Mutating a minibinder against a fatty acid-binding protein

The target was fatty acid-binding protein 12-like from Ptychodera flava: MSNLVGKWKGDHSENMENFLKAIGVGDAAKKVAESDNVSVEISVSGDGTWTIDTVGGIVKKNKIIFKPGVPFEDVRPGSKTEKIVVTLEDDKLITKPVDNPDGASSVWQVVDGHAILAVTKGDVTAKRIFNKV

The starting binder had 94 residues: GVSPEGRKEAREIVDIILEKLKEIFGEEAITPEARRKAEEVEELLAKLSPEKRERLKEEFKKDLEFIGMMYRPHMWGVDAVTVLNAMIEVLEEQ

Co-folded model of the target and the binder:
């Protein structure tokens, strides 16, 4: 059973300020990032299907459901759906766009009992740290 | 004073913001509350100088791109109202 399975509550972020500076976003994005009160439930079913169910705030949707290695369509900025794939390697869930090498990627992993979501665009990575609920 | 030109430009910016929010959160996320907050954004934008309004238009567009990328595949815990409230706070600091 993966160490990622469980309920996780957001705690803080790392390098978010440098990440925001590097991509040139303004204060509204920073306020949203700082006010983000996110909880995540990660589960896997008996047939190997994963669900990452992001909960918190006012919006109740945005779960993704996938089998590792099997691409699926996700909604991306700019009115495009984007094909992404999530792979499982060394107890890490690695998300990458299939047809867009410049798109954002992410890695979920557990380090010292904390779930860490690292999001990378270009050469810059921000991390969100979660505690087990 | 708010000029007719300022009101028109502010509405155009809010229309851009709302279209981007639909792209990020889906059309159902533009609730009546989100529309009321968008009206507050419009009012605040209309009061700014044309130069400040254009600067914030471009800044908000970049913010929306970031929010869509950071919060769509894996980290949905915010909605359109959260984003509009953050914009209102930025505008009130002008």
């Amino acid at each position: 059973m993966s160490n990622l399975v469980g309920k996780w509550k957001g705690d803080h972020s790392e390098n978010m300020e440098n990440f925001l500076k590097a991509i040139g976003v303004g204060d509204a994005a920073k306020k949203v990032a700082e006010s983000d009160n996110v909880s995540v439930e990660i589960s896997v079913s008996g047939d190997g299907t994963w669900t990452i169910d992001t909960v918190g705030g006012i919006v109740k949707k945005n779960k993704i459901i996938f089998k590792p290695g099997v691409p699926f369509e996700d909604v991306r900025p700019g009115s495009k759906t984007e094909k992404i794939v999530v792979t499982l390697e060394d107890d890490k869930l690695i998300t990458k766009p299939v047809d867009n090498p410049d798109g954002a990627s992410s890695v979920w992993q557990v380090v010292d009992g904390h779930a860490i979501l690292a999001v990378t665009k270009g050469d810059v990575t921000a991390k969100r740290i979660f505690n087990k609920v | 004073g708010v000029s007719p030109e300022g009101r028109k430009e502010a509405r155009e910016i809010v229309d851009i913001i709302l279209e981007k929010l639909k792209e990020i959160f889906g059309e159902e996320a533009i609730t009546p509350e989100a529309r009321r907050k968008a009206e507050e954004v419009e009012e605040l934008l209309a009061k700014l100088s044309p130069e400040k309004r254009e600067r914030l238009k471009e800044e908000f567009k970049k913010d929306l791109e970031f929010i869509g990328m950071m919060y769509r595949p894996h980290m949905w815990g915010v909605d359109a109202v959260t984003v509009l409230n953050a914009m209102i706070e930025v505008l009130e600091e002008q």

The binder's third and fourth helices lay against a target helix carrying Asp27, Ala28, Ala29, Lys31 and Val32. Nearby, target Phe19, Leu20, Ile23 and Val25 offered a hydrophobic patch, and the binder also reached a target loop at Arg76 and Gly78. All structures and binding effects described here were computed, not measured. Each step mutated the baseline, the best design up to that point, and every mutation names a binder position.

Step 1 tried p.Glu23Lys + p.Glu59Phe + p.Ala86Gly. Glu23 had touched target Gly78, Glu59 had hydrogen-bonded to the backbone of target Asp27, and Ala86 had rested against target Ala28 and Lys31. The combination was predicted to be deleterious. No reliable binding pose emerged, and no single mutation could be blamed.

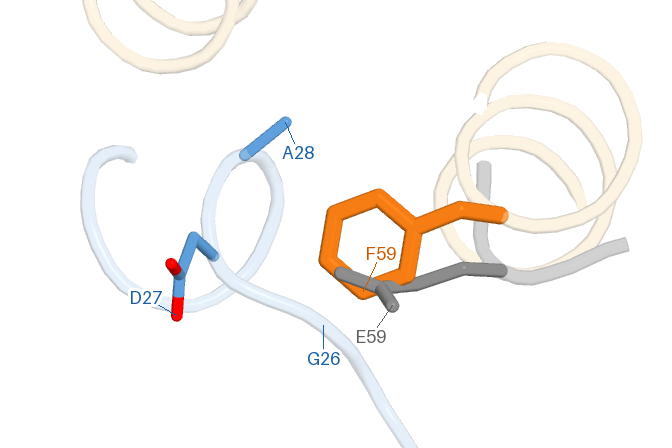
The p.Glu59Phe site is shown with the old side chain gray, the new one orange, and target Gly26, Asp27 and Ala28 blue. The close-ups each come from a single predicted structure, whose polar contacts are dashed; only those that persist from model to model count as bonds in the text.

Step 2, p.Val90Met, lengthened a fourth-helix residue seated against target Asp27, Ala28 and Lys31. It was predicted to be harmful, and the binder could not be placed with confidence. A compact side chain probably fitted better between these helices.

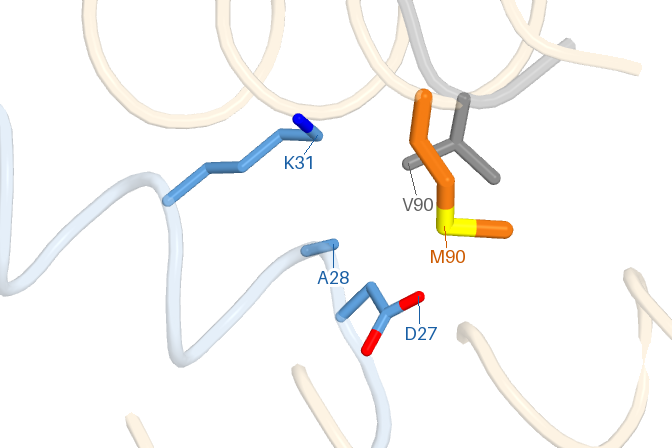
Mutation p.Val90Met is shown beside target Asp27, Ala28 and Lys31.

Step 3, p.Tyr71Ile, replaced a third-helix residue with no consistent target contact. It was predicted to be beneficial and became the baseline. The binder shifted on the target, but Ile71 also lacked a steady partner, so its contacts did not explain the gain.

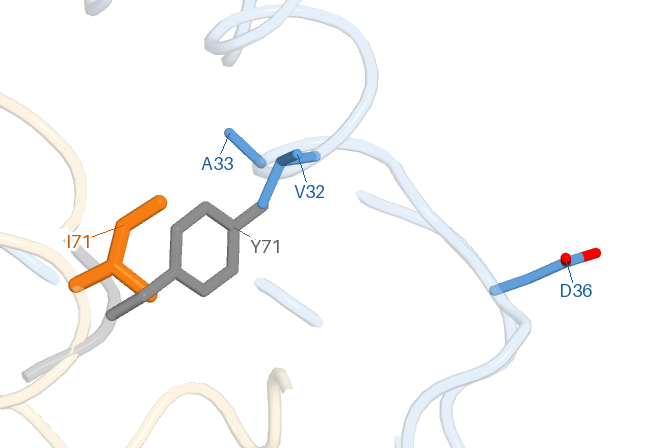
Target Val32, Ala33 and Asp36 are drawn near p.Tyr71Ile.

Step 4 tested p.Glu23Lys alone, in the first helix, where the glutamate now only grazed target Gly78. The charge reversal was predicted to be neutral and was not kept. Lys23 brushed target Gly78 and Ser79, suggesting that charge mattered little here.

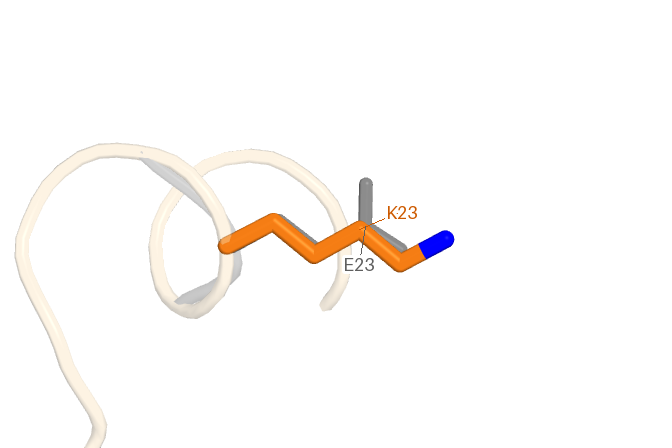
Mutation p.Glu23Lys is shown with the old binder overlaid on the new pose.

Step 5 applied p.His74Gln + p.Met75Leu to the loop after the third helix. His74 had contacted target Val119, while Met75 had skimmed target Ile52 and Leu117. The pair was predicted to be damaging and gave no dependable pose. Either substitution might have spoiled the fit against these nonpolar strand residues.

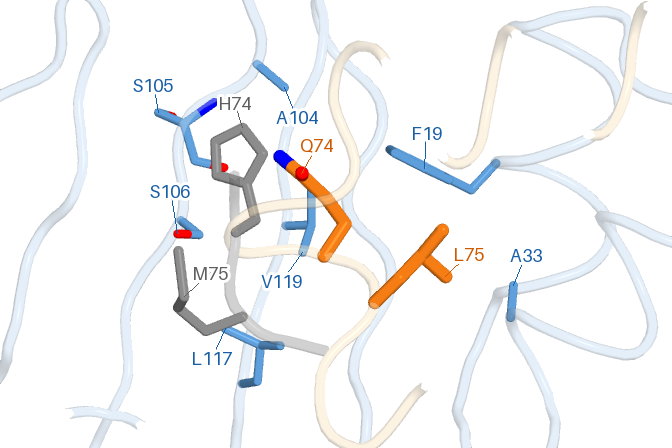
Mutations p.His74Gln + p.Met75Leu appear with target Phe19, Ala104, Leu117 and Val119.

Step 6 combined p.Phe66Leu + p.Gly77Glu + p.Ala86Ser. Phe66 had nestled against target Leu20, Ile23, Val25 and Ala29, Gly77 had grazed target Val38 and Thr54, and Ala86 had met target Ala28 and Lys31. This was predicted to be strongly deleterious, leaving the pose uncertain. Less coverage of the hydrophobic patch or a crowded loop could have contributed.

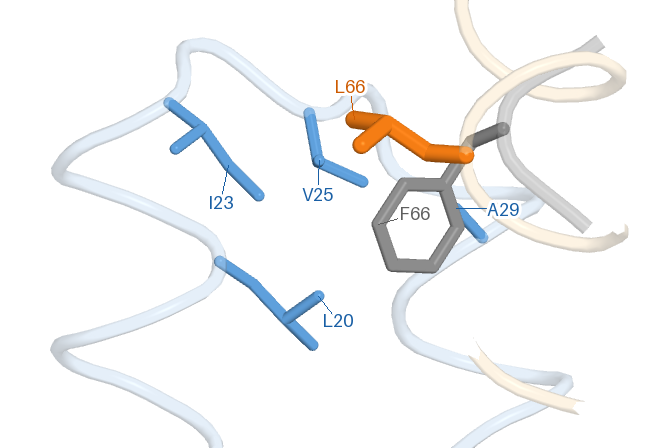
Target Leu20, Ile23, Val25 and Ala29 surround p.Phe66Leu.

Step 7 introduced p.Arg72Tyr + p.His74Gln. Arg72 had formed a salt bridge with target Asp74 and leaned on target Arg76, and His74 had touched target Val119. The pair was predicted to be very harmful, with no convincing pose. Tyrosine could not preserve the salt bridge, although the glutamine, shared with step 5, was also suspect.

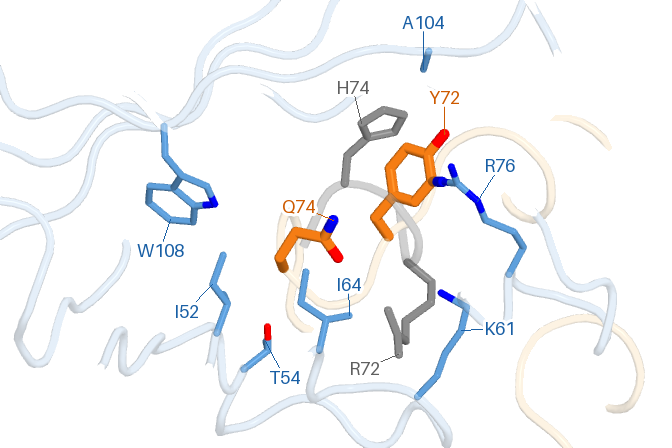
Mutations p.Arg72Tyr + p.His74Gln appear with target Ile52, Ile64, Arg76 and Ala104.

Step 8, p.Asp63Val, replaced a third-helix aspartate that hydrogen-bonded to the backbone of target Gly26 and lay against target Ala28 and Ala29. It was predicted to be severely damaging, and no reliable pose remained. Aspartate suits the exposed backbone amides near the start of a helix. Valine's side chain cannot accept hydrogen bonds, so a polar anchor was probably lost.

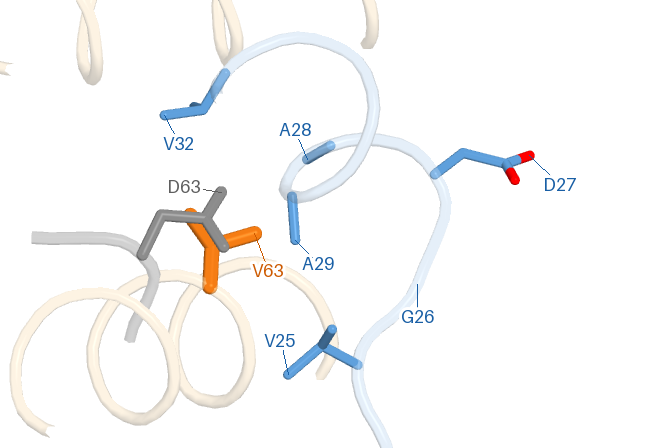
Mutation p.Asp63Val is shown beside target Gly26, Ala28 and Ala29.

Step 9 tried p.Asp63Glu + p.Met69Gly + p.Val90Met. Asp63 and Val90 had both met target Ala28 and its neighbors, whereas Met69 had no steady partner. The set was predicted to be highly deleterious and could not be positioned confidently. Glutamate may have been too long despite keeping the charge, but glycine can destabilize helices, and p.Val90Met had already been unfavorable alone.

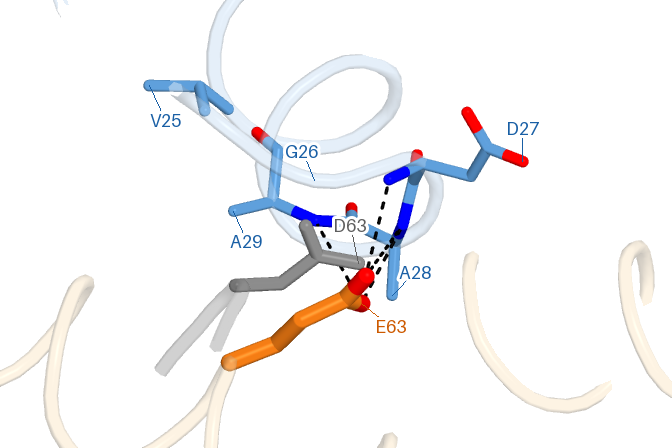
Target residues Val25 through Ala29 are drawn around p.Asp63Glu.

Step 10 made p.Glu59Arg + p.Pro73His in the third helix. Glu59 had touched target Gly26 and bonded to the backbone of target Asp27, close to its negative charge, while Pro73 had no consistent contact. The pair was predicted to be strongly advantageous and became the baseline. In a shifted pose, His73 reached target Ala104 and Val119, and Arg59 had no stable partner. Binder Glu23 and Asp63 gained hydrogen bonds to the backbones of target Gly78 and Ala29, respectively. Relieved repulsion and new packing were both plausible causes, though neither mutation was tested alone.

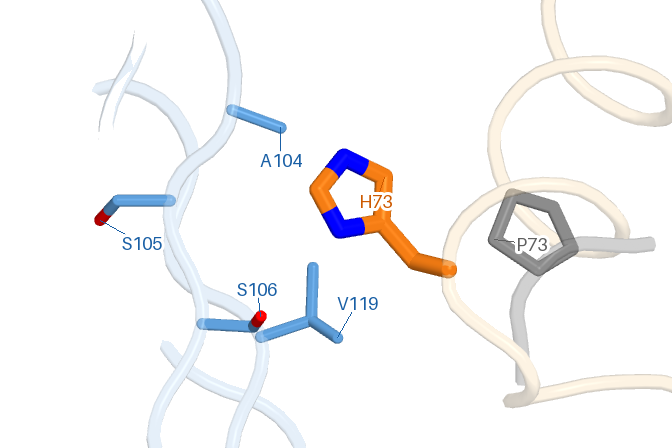
Mutation p.Pro73His appears with target Ala104, Ser105, Ser106 and Val119.

Step 11 was p.Glu28Gln + p.Phe60Val. Binder Glu28 had brushed target Lys60, and binder Phe60 had covered target Ala28. The change was predicted to be harmful. Neither replacement held a contact, and binder Asp63, Ile67 and Ala86 lost packing on the target helix. Valine may have been too short to span the gap.

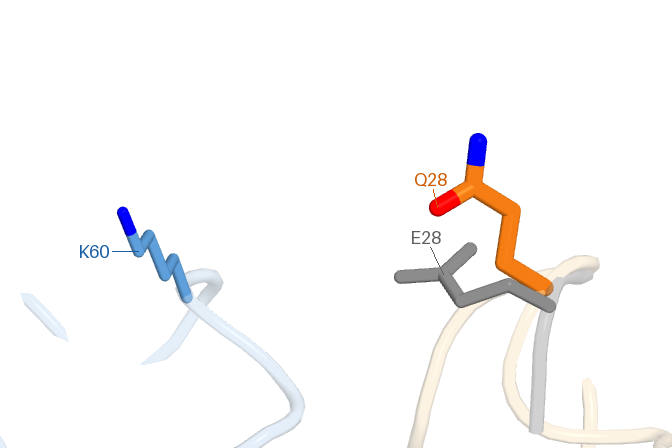
Mutation p.Glu28Gln is shown near target Lys60.

Step 12, p.His73Tyr, exchanged the ring resting on target Ala104 and Val119. It was predicted to be tolerated, and the baseline stood. Tyrosine kept both contacts, suggesting that either ring could cover this small nonpolar surface.

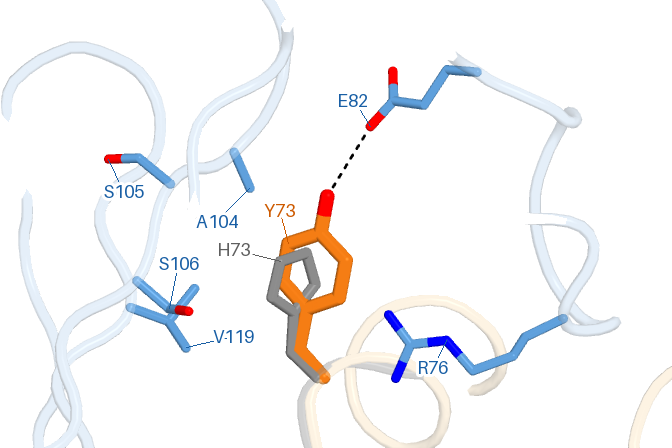
Target Ala104, Ser106 and Val119 are drawn beside p.His73Tyr.

Step 13 brought p.Ser49Pro + p.Ile71Tyr + p.Trp76Phe. Ser49 had no steady contact, Ile71 had touched target Val59 and bonded through its backbone to target Asn62, and Trp76 had lain against target Leu20, Val32 and Ala33. The trio was predicted to be helpful and was carried forward. Pro49 still lacked a partner, Tyr71 added packing against target Asn62, and Phe76 traded target Leu20 for Asp36. Binder His73 gained a bond to the backbone of target Ala104, and binder His74 reached target Ile64, although some contacts elsewhere disappeared. The smaller ring at 76 may have let the loop settle. Tyrosine's return reversed step 3, so its value may have depended on the pose, or the other mutations outweighed a cost.

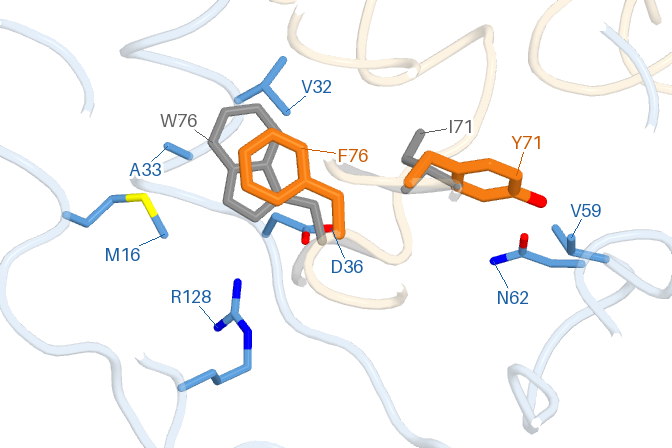
Mutations p.Trp76Phe + p.Ile71Tyr appear with target Val32, Ala33, Asp36, Val59 and Asn62.

Step 14, p.Glu89Arg, reversed a fourth-helix charge that had formed a salt bridge with target Lys31. It was predicted to be harmless but was not adopted. Arg89 still lay against the lysine despite their like charges, so the bridge probably contributed little.

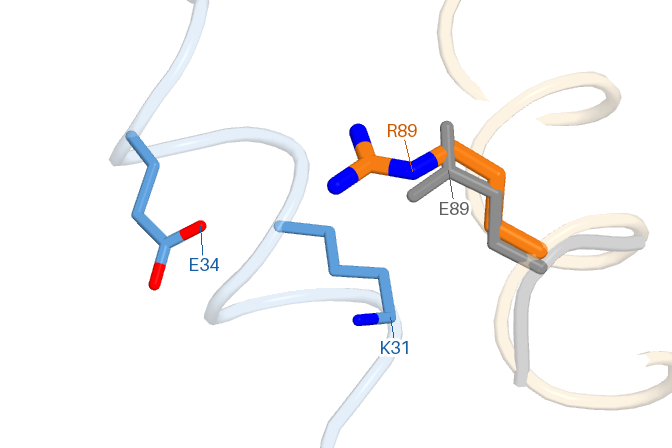
Mutation p.Glu89Arg is shown with target Lys31 and Glu34.

Step 15 combined p.Glu23Met + p.Met69Ile + p.His74Phe. Glu23 had shared a backbone hydrogen bond with target Gly78, and Met69 had touched target Phe19 and Ala104. His74 had sat against target Ile52 and Ile64 while bonding to the backbone of target Asn62. The result was predicted to be severely damaging. The pose moved, Met23 and Ile69 only grazed the target, and Phe74 relocated to a surface including target Met16, Phe19 and Val119. Binder Met70 lost its contacts with the first two, suggesting that the new ring had displaced it.

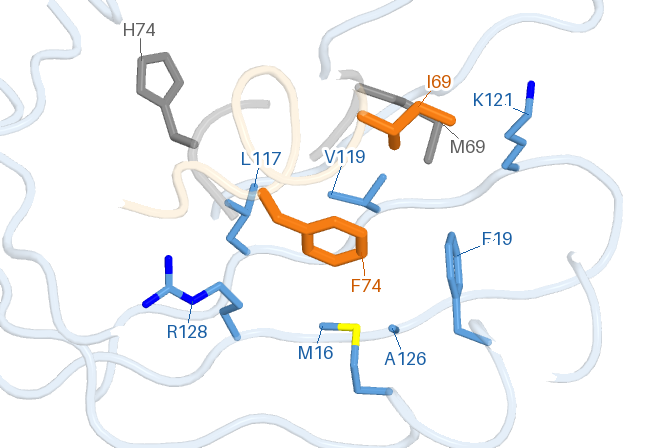
Mutations p.His74Phe + p.Met69Ile appear with target Met16, Phe19, Val119 and Arg128.

Step 16 tried p.Glu23Arg + p.Phe66Tyr + p.Arg72Tyr. Glu23 had met target Gly78, Phe66 had covered the hydrophobic patch, and Arg72 had hydrogen-bonded with target Arg76 and Pro77. This was predicted to be strongly deleterious. Arg23 lost contact, Tyr66 retained only target Ile23 and Val25, and Tyr72 touched target Arg76 without those bonds. A hydroxyl in the nonpolar patch and a looser hold on the target loop were both possible causes.

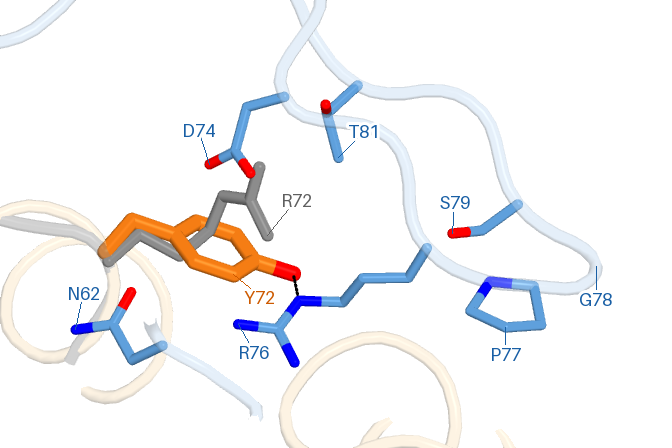
Target Asp74, Arg76, Pro77 and Ser79 are drawn around p.Arg72Tyr.

The best design came from step 13 and was predicted to bind far better than the start. It carried p.Ser49Pro + p.Glu59Arg + p.Pro73His + p.Trp76Phe: GVSPEGRKEAREIVDIILEKLKEIFGEEAITPEARRKAEEVEELLAKLPPEKRERLKERFKKDLEFIGMMYRHHMFGVDAVTVLNAMIEVLEEQ

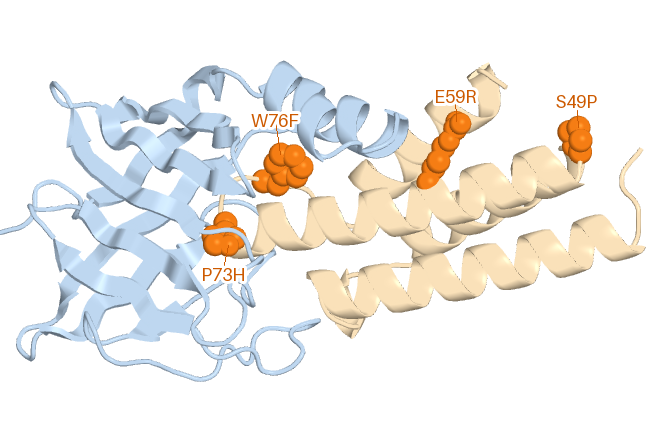
The final complex shows the target in pale blue and the binder in pale orange, with side chains changed from the start as orange spheres.

Against this target, the predictions favored an interface carried mainly by the binder's third helix and following loop. The clearest single-mutation evidence supported binder Asp63 at the start of the target helix and compact Val90 alongside that helix. Combined mutations suggested keeping binder Phe60 over target Ala28, Phe66 on the hydrophobic patch, and Arg72 and His74 for both packing and hydrogen bonding. Histidine or tyrosine served at binder position 73. In the final model, binder Met69, Met70, Met75 and Phe76 supplied further nonpolar packing.

Charge appeared flexible at binder positions 23 and 89, while an acid at 59, near target Asp27, may be best avoided. The predictions argued against replacing binder Asp63 or lengthening Val90 and, less certainly, against shrinking Phe60 or Phe66, adding a hydroxyl at 66, or giving up Arg72 or His74.